Student: What is the target, and where does the binder sit?

Tutor: It is a PIN domain-containing protein from Methanosarcinales, possibly just one domain of it. The site combines a largely nonpolar helical face, edged with charged residues, and a neighbouring loop.

Student: Here are the starting sequences.

Target: MLLVVDANILFSAIIARSKTCDLMFSERLQLIAPEFLFIELEEHKDEIIAKSSLSEDDFDEFVNLLKERIDIIPGQEFERFLTEYFALAMRFDAAIWSNDKRLKKQSLIKVFSTSDLILSLSLI

Minibinder: QRFGFSADITQADLRRIFDDFKRRERAASPDGMPSLEAARAFFRALAEWGEENPERYRRIFGQ

Computed backbone of the complex, before any changes:
Amino acid sequence: MLLVVDANILFSAIIARSKTCDLMFSERLQLIAPEFLFIELEEHKDEIIAKSSLSEDDFDEFVNLLKERIDIIPGQEFERFLTEYFALAMRFDAAIWSNDKRLKKQSLIKVFSTSDLILSLSLI
Amino acid sequence: QRFGFSADITQADLRRIFDDFKRRERAASPDGMPSLEAARAFFRALAEWGEENPERYRRIFGQ
Repeated sequence: MLLVVDANILFSAIIARSKTCDLMFSERLQLIAPEFLFIELEEHKDEIIAKSSLSEDDFDEFVNLLKERIDIIPGQEFERFLTEYFALAMRFDAAIWSNDKRLKKQSLIKVFSTSDLILSLSLI
Repeated sequence: QRFGFSADITQADLRRIFDDFKRRERAASPDGMPSLEAARAFFRALAEWGEENPERYRRIFGQ
């Protein structure tokens, strides 16, 4: 399953270290993300460290693991939400992994919440 | 080239515009996938349409 990862999913994996983190490293998922996501992550590093109980070194190491796990797509950023997430999803015929309920209202691109993924991968 | 975004488009119209764009880009592409540049241009135009038509955009996307 090919998924575009949104910013809140990425931040949740670092901060909460919960089921989102386990899903992030599932071999059943292929993950892509726009380059601006990791730029945003670095710009908010201090806030994320404060919320996550990570040391700065542990944060850097974990981010490097995520960069190896996620295919990062280079690009210019104008409209982070609509332009980059939806454009990647169209380009690669991917769904979006997001907990934003507003994204589920539109029908152009399939959106999976974390709960949707847990159910989808658990049901056979 | 404007992707057919008018002030009166419905969600069904937007679905048709999206599907038609994707089909044409796939047919024009050697690998059968829309180019990333074309996909970005499409959604940039949709975002600009949304700024010009905020009530219609909100009805389709929930804001």

How should I read the results?

Tutor: The structures are models, so every effect on binding is a prediction, not a measurement. Each design is compared with the parent, the best so far. The binder has three helices and 63 residues; any higher residue number belongs to the target.

Student: What does glutamine in place of the binder's Gly62 do?

Tutor: Predicted affinity is lower. Gly62, in the tail, only grazes the target's Arg102 and Lys105. The variant has no reliable pose, so a need for glycine's flexibility is just a guess.

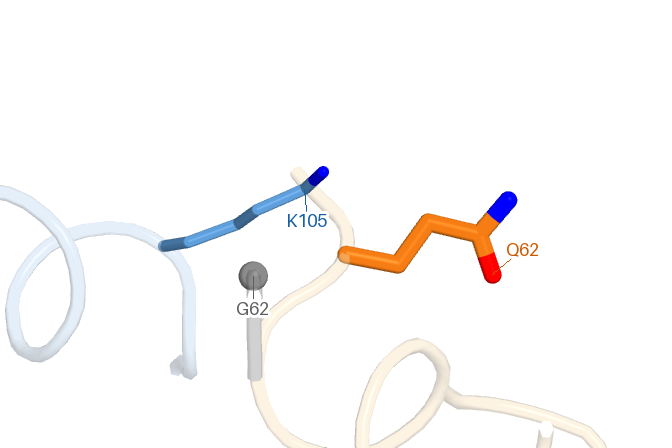
Glutamine in place of Gly62, overlaid on the parent's pose near Lys105, with the old side chain gray, the new one orange and target residues blue. Throughout, dashed lines are the polar contacts of just the one model drawn; the text goes by what most predictions agree on, which may be fewer bonds.

Student: And phenylalanine in place of Leu14, with lysine in place of Leu36?

Tutor: Computed binding goes down sharply. In the parent, Leu14 rests on the target's Leu108, and Leu36 on Ala87, Leu88 and Arg91. The variant's placement is uncertain. Either the bulkier ring or a positive charge beside Arg91 could be responsible.

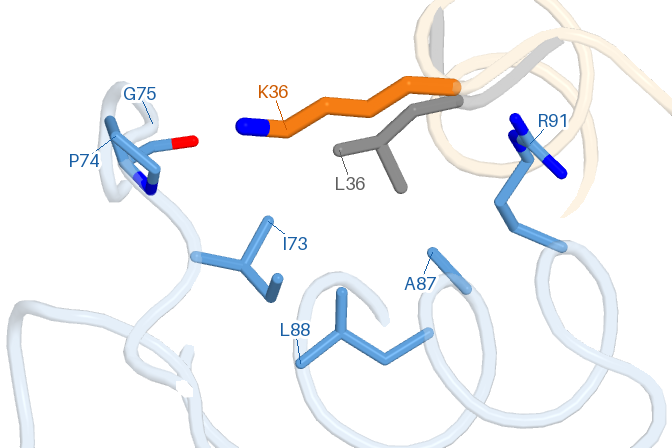
Lysine in place of Leu36, overlaid on the parent's pose near Ala87, Leu88 and Arg91.

Student: What about aspartate in place of Phe43?

Tutor: It is predicted to impair binding severely. From helix 2, Phe43 covers the target's Leu82, Phe86, Ala87 and Met90. No dependable pose emerges with aspartate, probably because a small, charged group suits this greasy patch poorly.

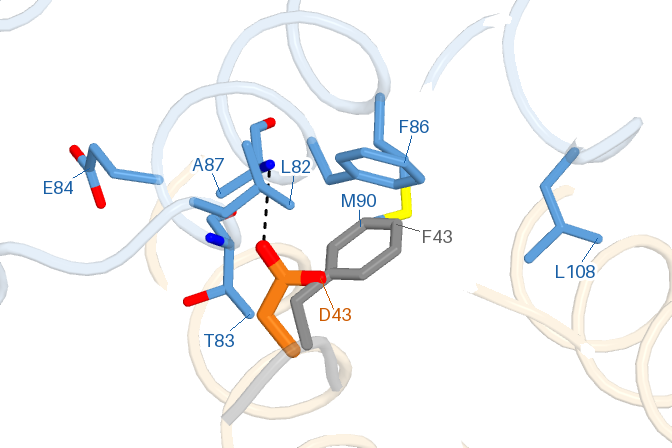
Aspartate in place of Phe43, with Leu82, Phe86, Ala87 and Met90.

Student: Leucine in place of Ile60?

Tutor: Predicted affinity is about the same. Both isomers merely brush the target's Lys105 and Gln106 from helix 3, so the parent stays.

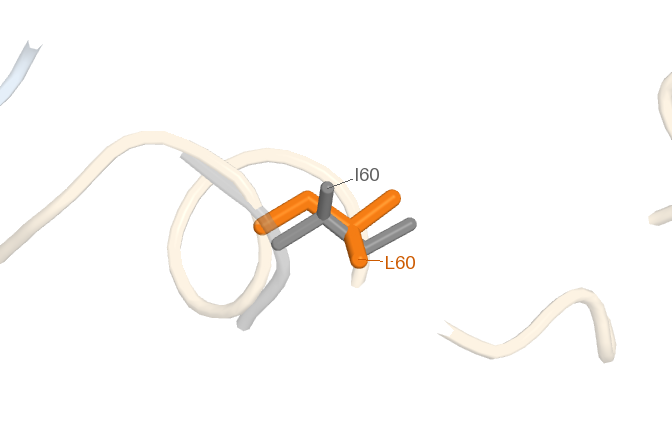
Leucine in place of Ile60, with no target residue near enough to draw.

Student: How does valine in place of Leu14 fare?

Tutor: It outperforms the parent in silico and is carried forward. Valine keeps the helix 1 contact with the target's Leu108, and the binder's Phe61 now reaches Leu108 too. The shorter side chain may make room for it.

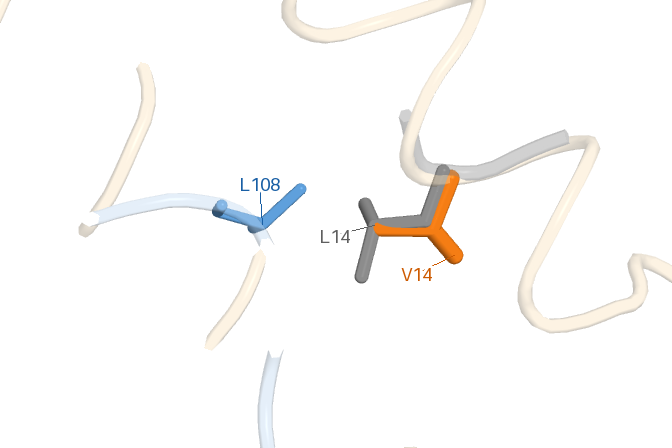
Valine in place of Leu14, beside Leu108.

Student: Take tyrosine in place of Leu36, plus isoleucine in place of Ala47.

Tutor: The pair is expected to reduce affinity greatly. Tyrosine keeps leucine's partners and adds a hydrogen bond to the target's Glu84. Isoleucine lies against Leu82 and Thr83, where alanine hardly reached Thr83. However, the binder's Phe61 leaves Leu108. Extra bulk on helix 2 might shift the binder, though neither substitution can be singled out.

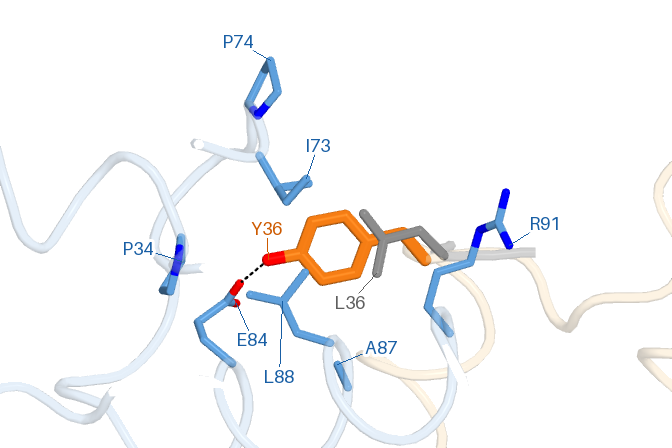
Tyrosine in place of Leu36, with Glu84, Ala87, Leu88 and Arg91.

Student: Leucine in place of Arg40, together with serine in place of Ala47?

Tutor: This design underperforms in silico. Arg40 forms a salt bridge with the target's Glu84 and a hydrogen bond to Pro74's backbone; leucine only leans on Glu84 and Ala87. Serine finds no stable partner, and the Leu36–Arg91 and Phe61–Leu108 contacts disappear. Losing arginine's polar bonds is a plausible cause, but serine could contribute.

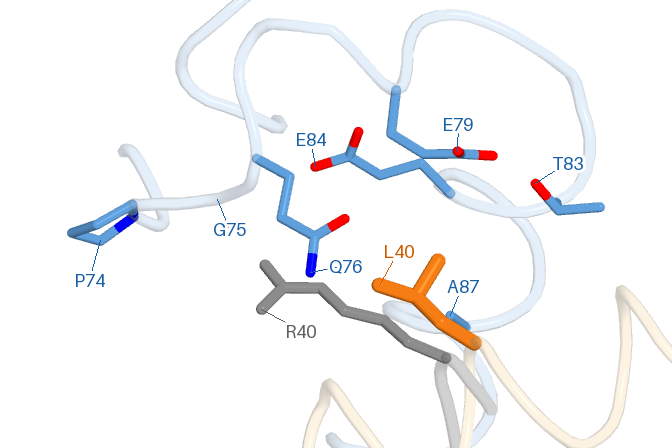
Leucine in place of Arg40, with Pro74, Glu84 and Ala87.

Student: What follows from phenylalanine in place of Arg15 and leucine in place of Ala39?

Tutor: Computed binding goes down. Phenylalanine sits against the target's Ser107 and Leu108 but cannot make arginine's hydrogen bond to Ser107's backbone. Leucine adds Arg91 to alanine's partners, Ala87 and Met90. Meanwhile Val14, Phe18 and Tyr-free helix 1's Phe21 lose touch with Leu108, Ile109 and Met90 respectively, suggesting that one or both larger hydrophobic groups unseat that helix.

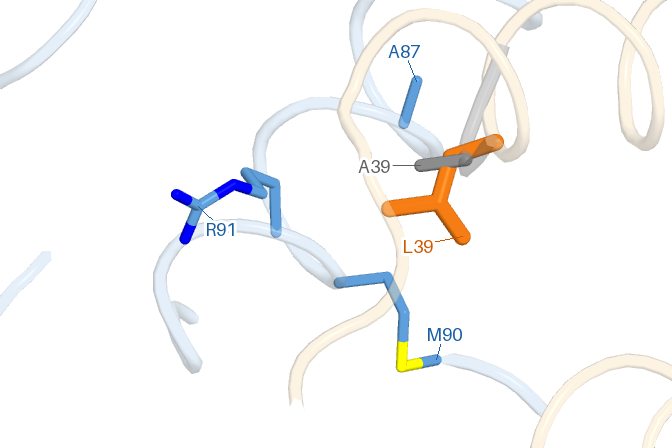
Leucine in place of Ala39, with Ala87, Met90 and Arg91.

Student: And methionine in place of Phe61?

Tutor: Predicted affinity is much higher, making this the new parent. Methionine retains the target's Gln106 and Leu108 and also reaches Phe86, perhaps because a flexible chain fits where a rigid ring cannot. Elsewhere, Gln11 hydrogen-bonds to Lys105's backbone, Met33 meets Asp93, and Gln63 meets Leu82.

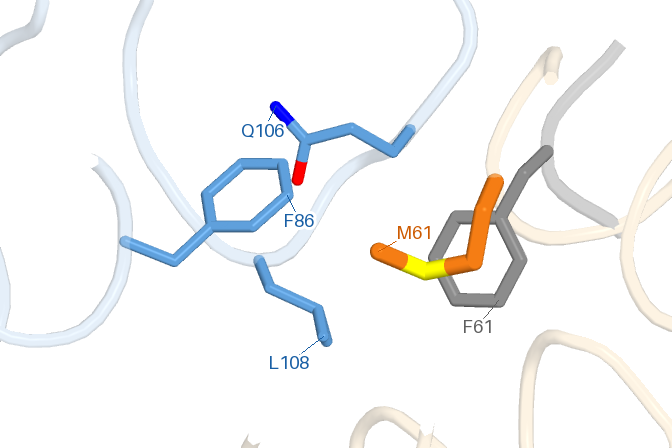
Methionine in place of Phe61, with Phe86, Gln106 and Leu108.

Student: What does valine in place of Pro34 do?

Tutor: It underperforms in silico by a wide margin. Like proline, this loop residue touches the target's Met90 and makes a backbone hydrogen bond to Arg91. Lys22 gains a salt bridge to Asp93, while the Met33–Asp93 and Arg40–Pro74 contacts go. That hardly explains so large a drop; valine's branching near the backbone may strain the loop.

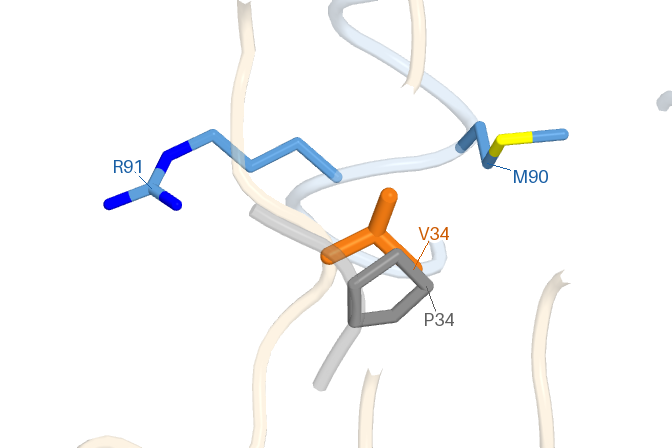
Valine in place of Pro34, with Met90 and Arg91.

Student: Tryptophan in place of Gln63?

Tutor: That is predicted to impair binding. At the binder's tip, glutamine touches only the target's Leu82, whereas tryptophan also spreads over Phe86, Arg102, Leu103 and Gln106. Yet Met61 loses Phe86 and Gln11 loses its bond to Lys105, so the ring may displace more useful contacts.

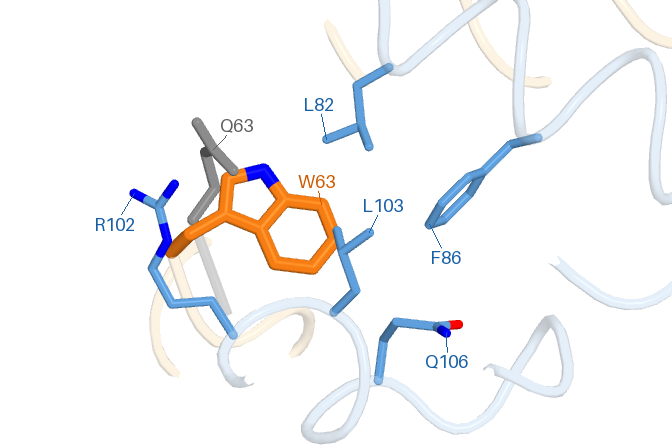
Tryptophan in place of Gln63, with Leu82, Phe86, Arg102, Leu103 and Gln106.

Student: How about asparagine in place of Arg44?

Tutor: Computed binding is essentially unchanged, and the parent remains. Either residue only skims the target's Arg80 and Thr83 from helix 2.

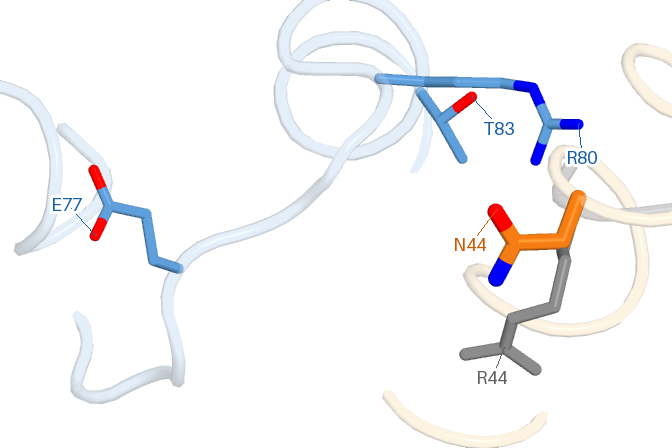
Asparagine in place of Arg44, near Arg80 and Thr83.

Student: And leucine in place of Phe43?

Tutor: Predicted affinity is far lower. Leucine meets the same target residues as the parent's ring: Thr83, Phe86, Ala87 and Met90. Pro34 slides from Met90 onto Arg91, and the Gln11–Lys105 and Met33–Asp93 contacts vanish. Together with aspartate, this suggests the patch needs a broad aromatic surface, beyond simple hydrophobicity.

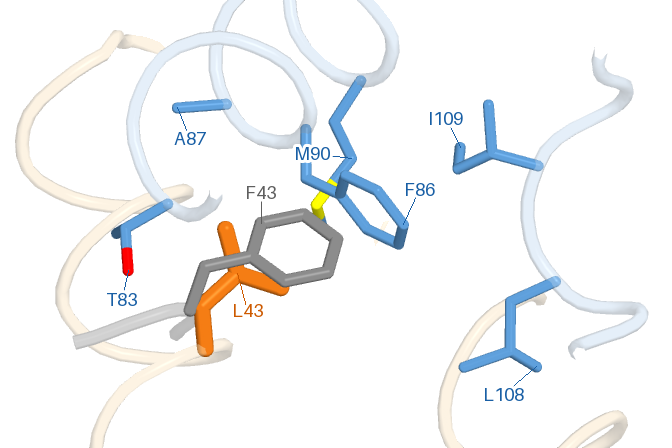
Leucine in place of Phe43, with Thr83, Phe86, Ala87 and Met90.

Student: Lysine in place of Arg44?

Tutor: It performs on a par with the parent in silico and is not kept. Lysine stays at the fringe of the target's Arg80 and Thr83, so this position seems indifferent to keeping its charge.

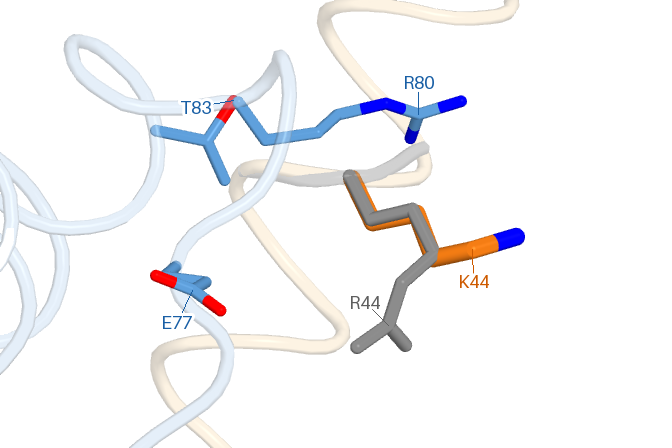
Lysine in place of Arg44, near Arg80 and Thr83.

Student: What happens with arginine in place of Pro34?

Tutor: It is expected to reduce affinity. Arginine holds neither of proline's contacts, and the binder's Gly32 takes over the backbone bond to the target's Arg91. Asp31 and Met33 let go of Arg91, and Gln11 of Lys105. Repulsion between the arginines may rearrange the loop.

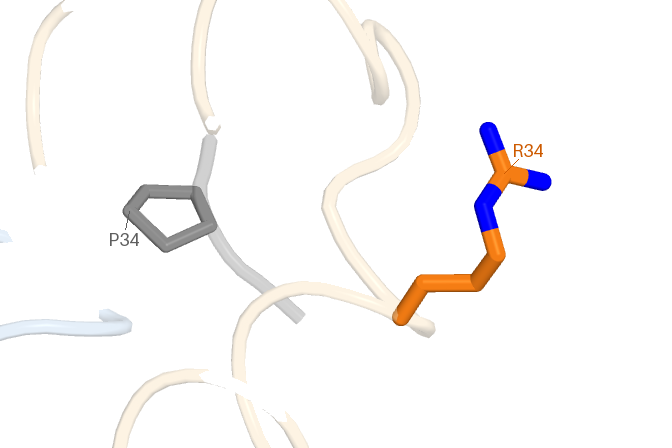
Arginine in place of Pro34, with the old binder overlaid on the new pose and no target residue near enough to draw.

Student: And glutamine in place of Pro34?

Tutor: Predicted affinity barely moves, so proline stays. Glutamine preserves the Met90 contact and the backbone bond, and also lies along the target's Arg91. Lys22 pairs with Asp93, while Asp31 loses its salt bridge and Met33 leaves Phe92 and Asp93. Apparently the loop tolerates a neutral residue that is unbranched near the backbone.

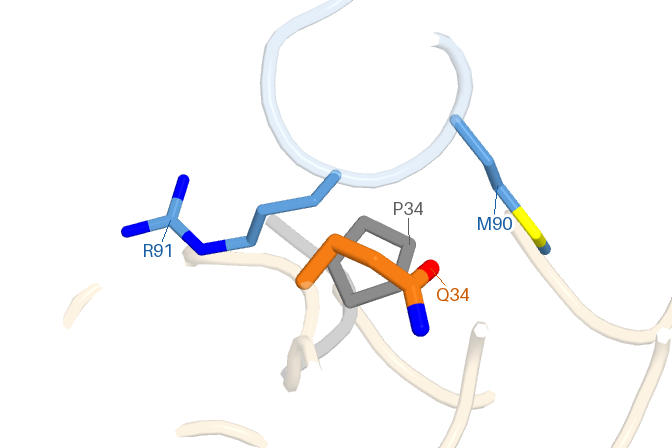
Glutamine in place of Pro34, with Met90 and Arg91.

Student: Isoleucine in place of Arg26?

Tutor: Computed binding holds about level, and the parent stands. Helix 1 loses Arg26's salt bridge to the target's Asp93, isoleucine makes no lasting contact, and Met33 also leaves Asp93. The binder's Lys22 bridges to it instead, which may compensate.

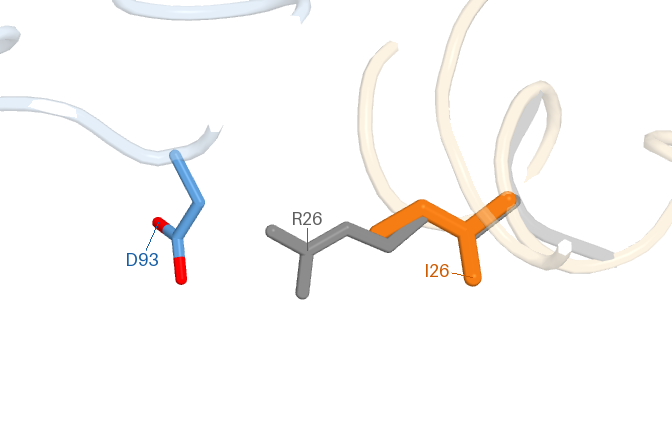
Isoleucine in place of Arg26, near Asp93.

Student: What about tyrosine in place of Phe21, with arginine in place of Ala28?

Tutor: Together they are predicted to improve binding, and both are kept. Tyrosine rests on the target's Met90 as phenylalanine did, while the binder's Phe42 loses that contact. Position 28, also in helix 1, has no steady partner before or after. The contacts do not explain the gain, and neither substitution can claim it alone.

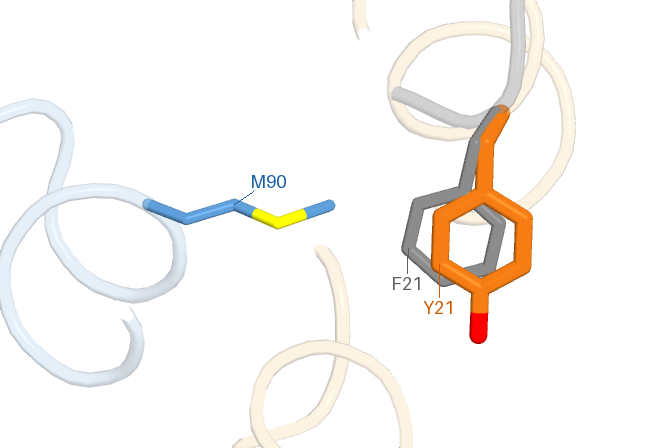
Tyrosine in place of Phe21, beside Met90.

Student: Which design is best overall?

Tutor: That one, carrying Val14, Tyr21, Arg28 and Met61. Its predicted affinity is much higher than at the start, and its interface is modelled with confidence.

Final binder: QRFGFSADITQADVRRIFDDYKRRERARSPDGMPSLEAARAFFRALAEWGEENPERYRRIMGQ

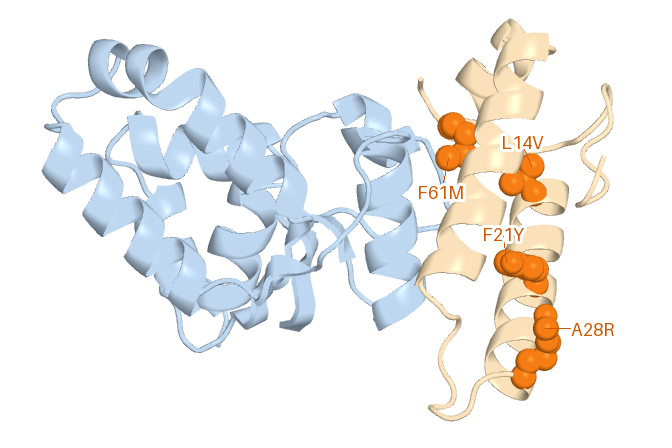
The final complex, target pale blue and binder pale orange, with side chains that differ from the start as orange spheres.

Student: So what does this target want from a binder?

Tutor: The predictions favor a closely fitted hydrophobic core: phenylalanine at 43 over the target's Phe86, Ala87 and Met90, flexible methionine at 61 between Phe86 and Leu108, and compact valine at 14 on Leu108. The best design also sets aromatic rings at 18 and 21 against Met90 and retains Leu36 and Ala39 on Ala87.

Around that core, it pairs Arg40 with the target's Glu84, Asp31 with Arg91 and Arg26 with Asp93, although that last bridge looks replaceable. Position 34 suits proline or glutamine, while 44 and 60 tolerate the changes tried.

The predictions argue against aspartate or leucine at 43, valine or arginine at 34, glutamine at 62 and tryptophan at 63. Added bulk at 36, 39 or 47 is suspect too, though seen only in paired substitutions. Extra contacts often come with lower predicted affinity here when existing ones are displaced.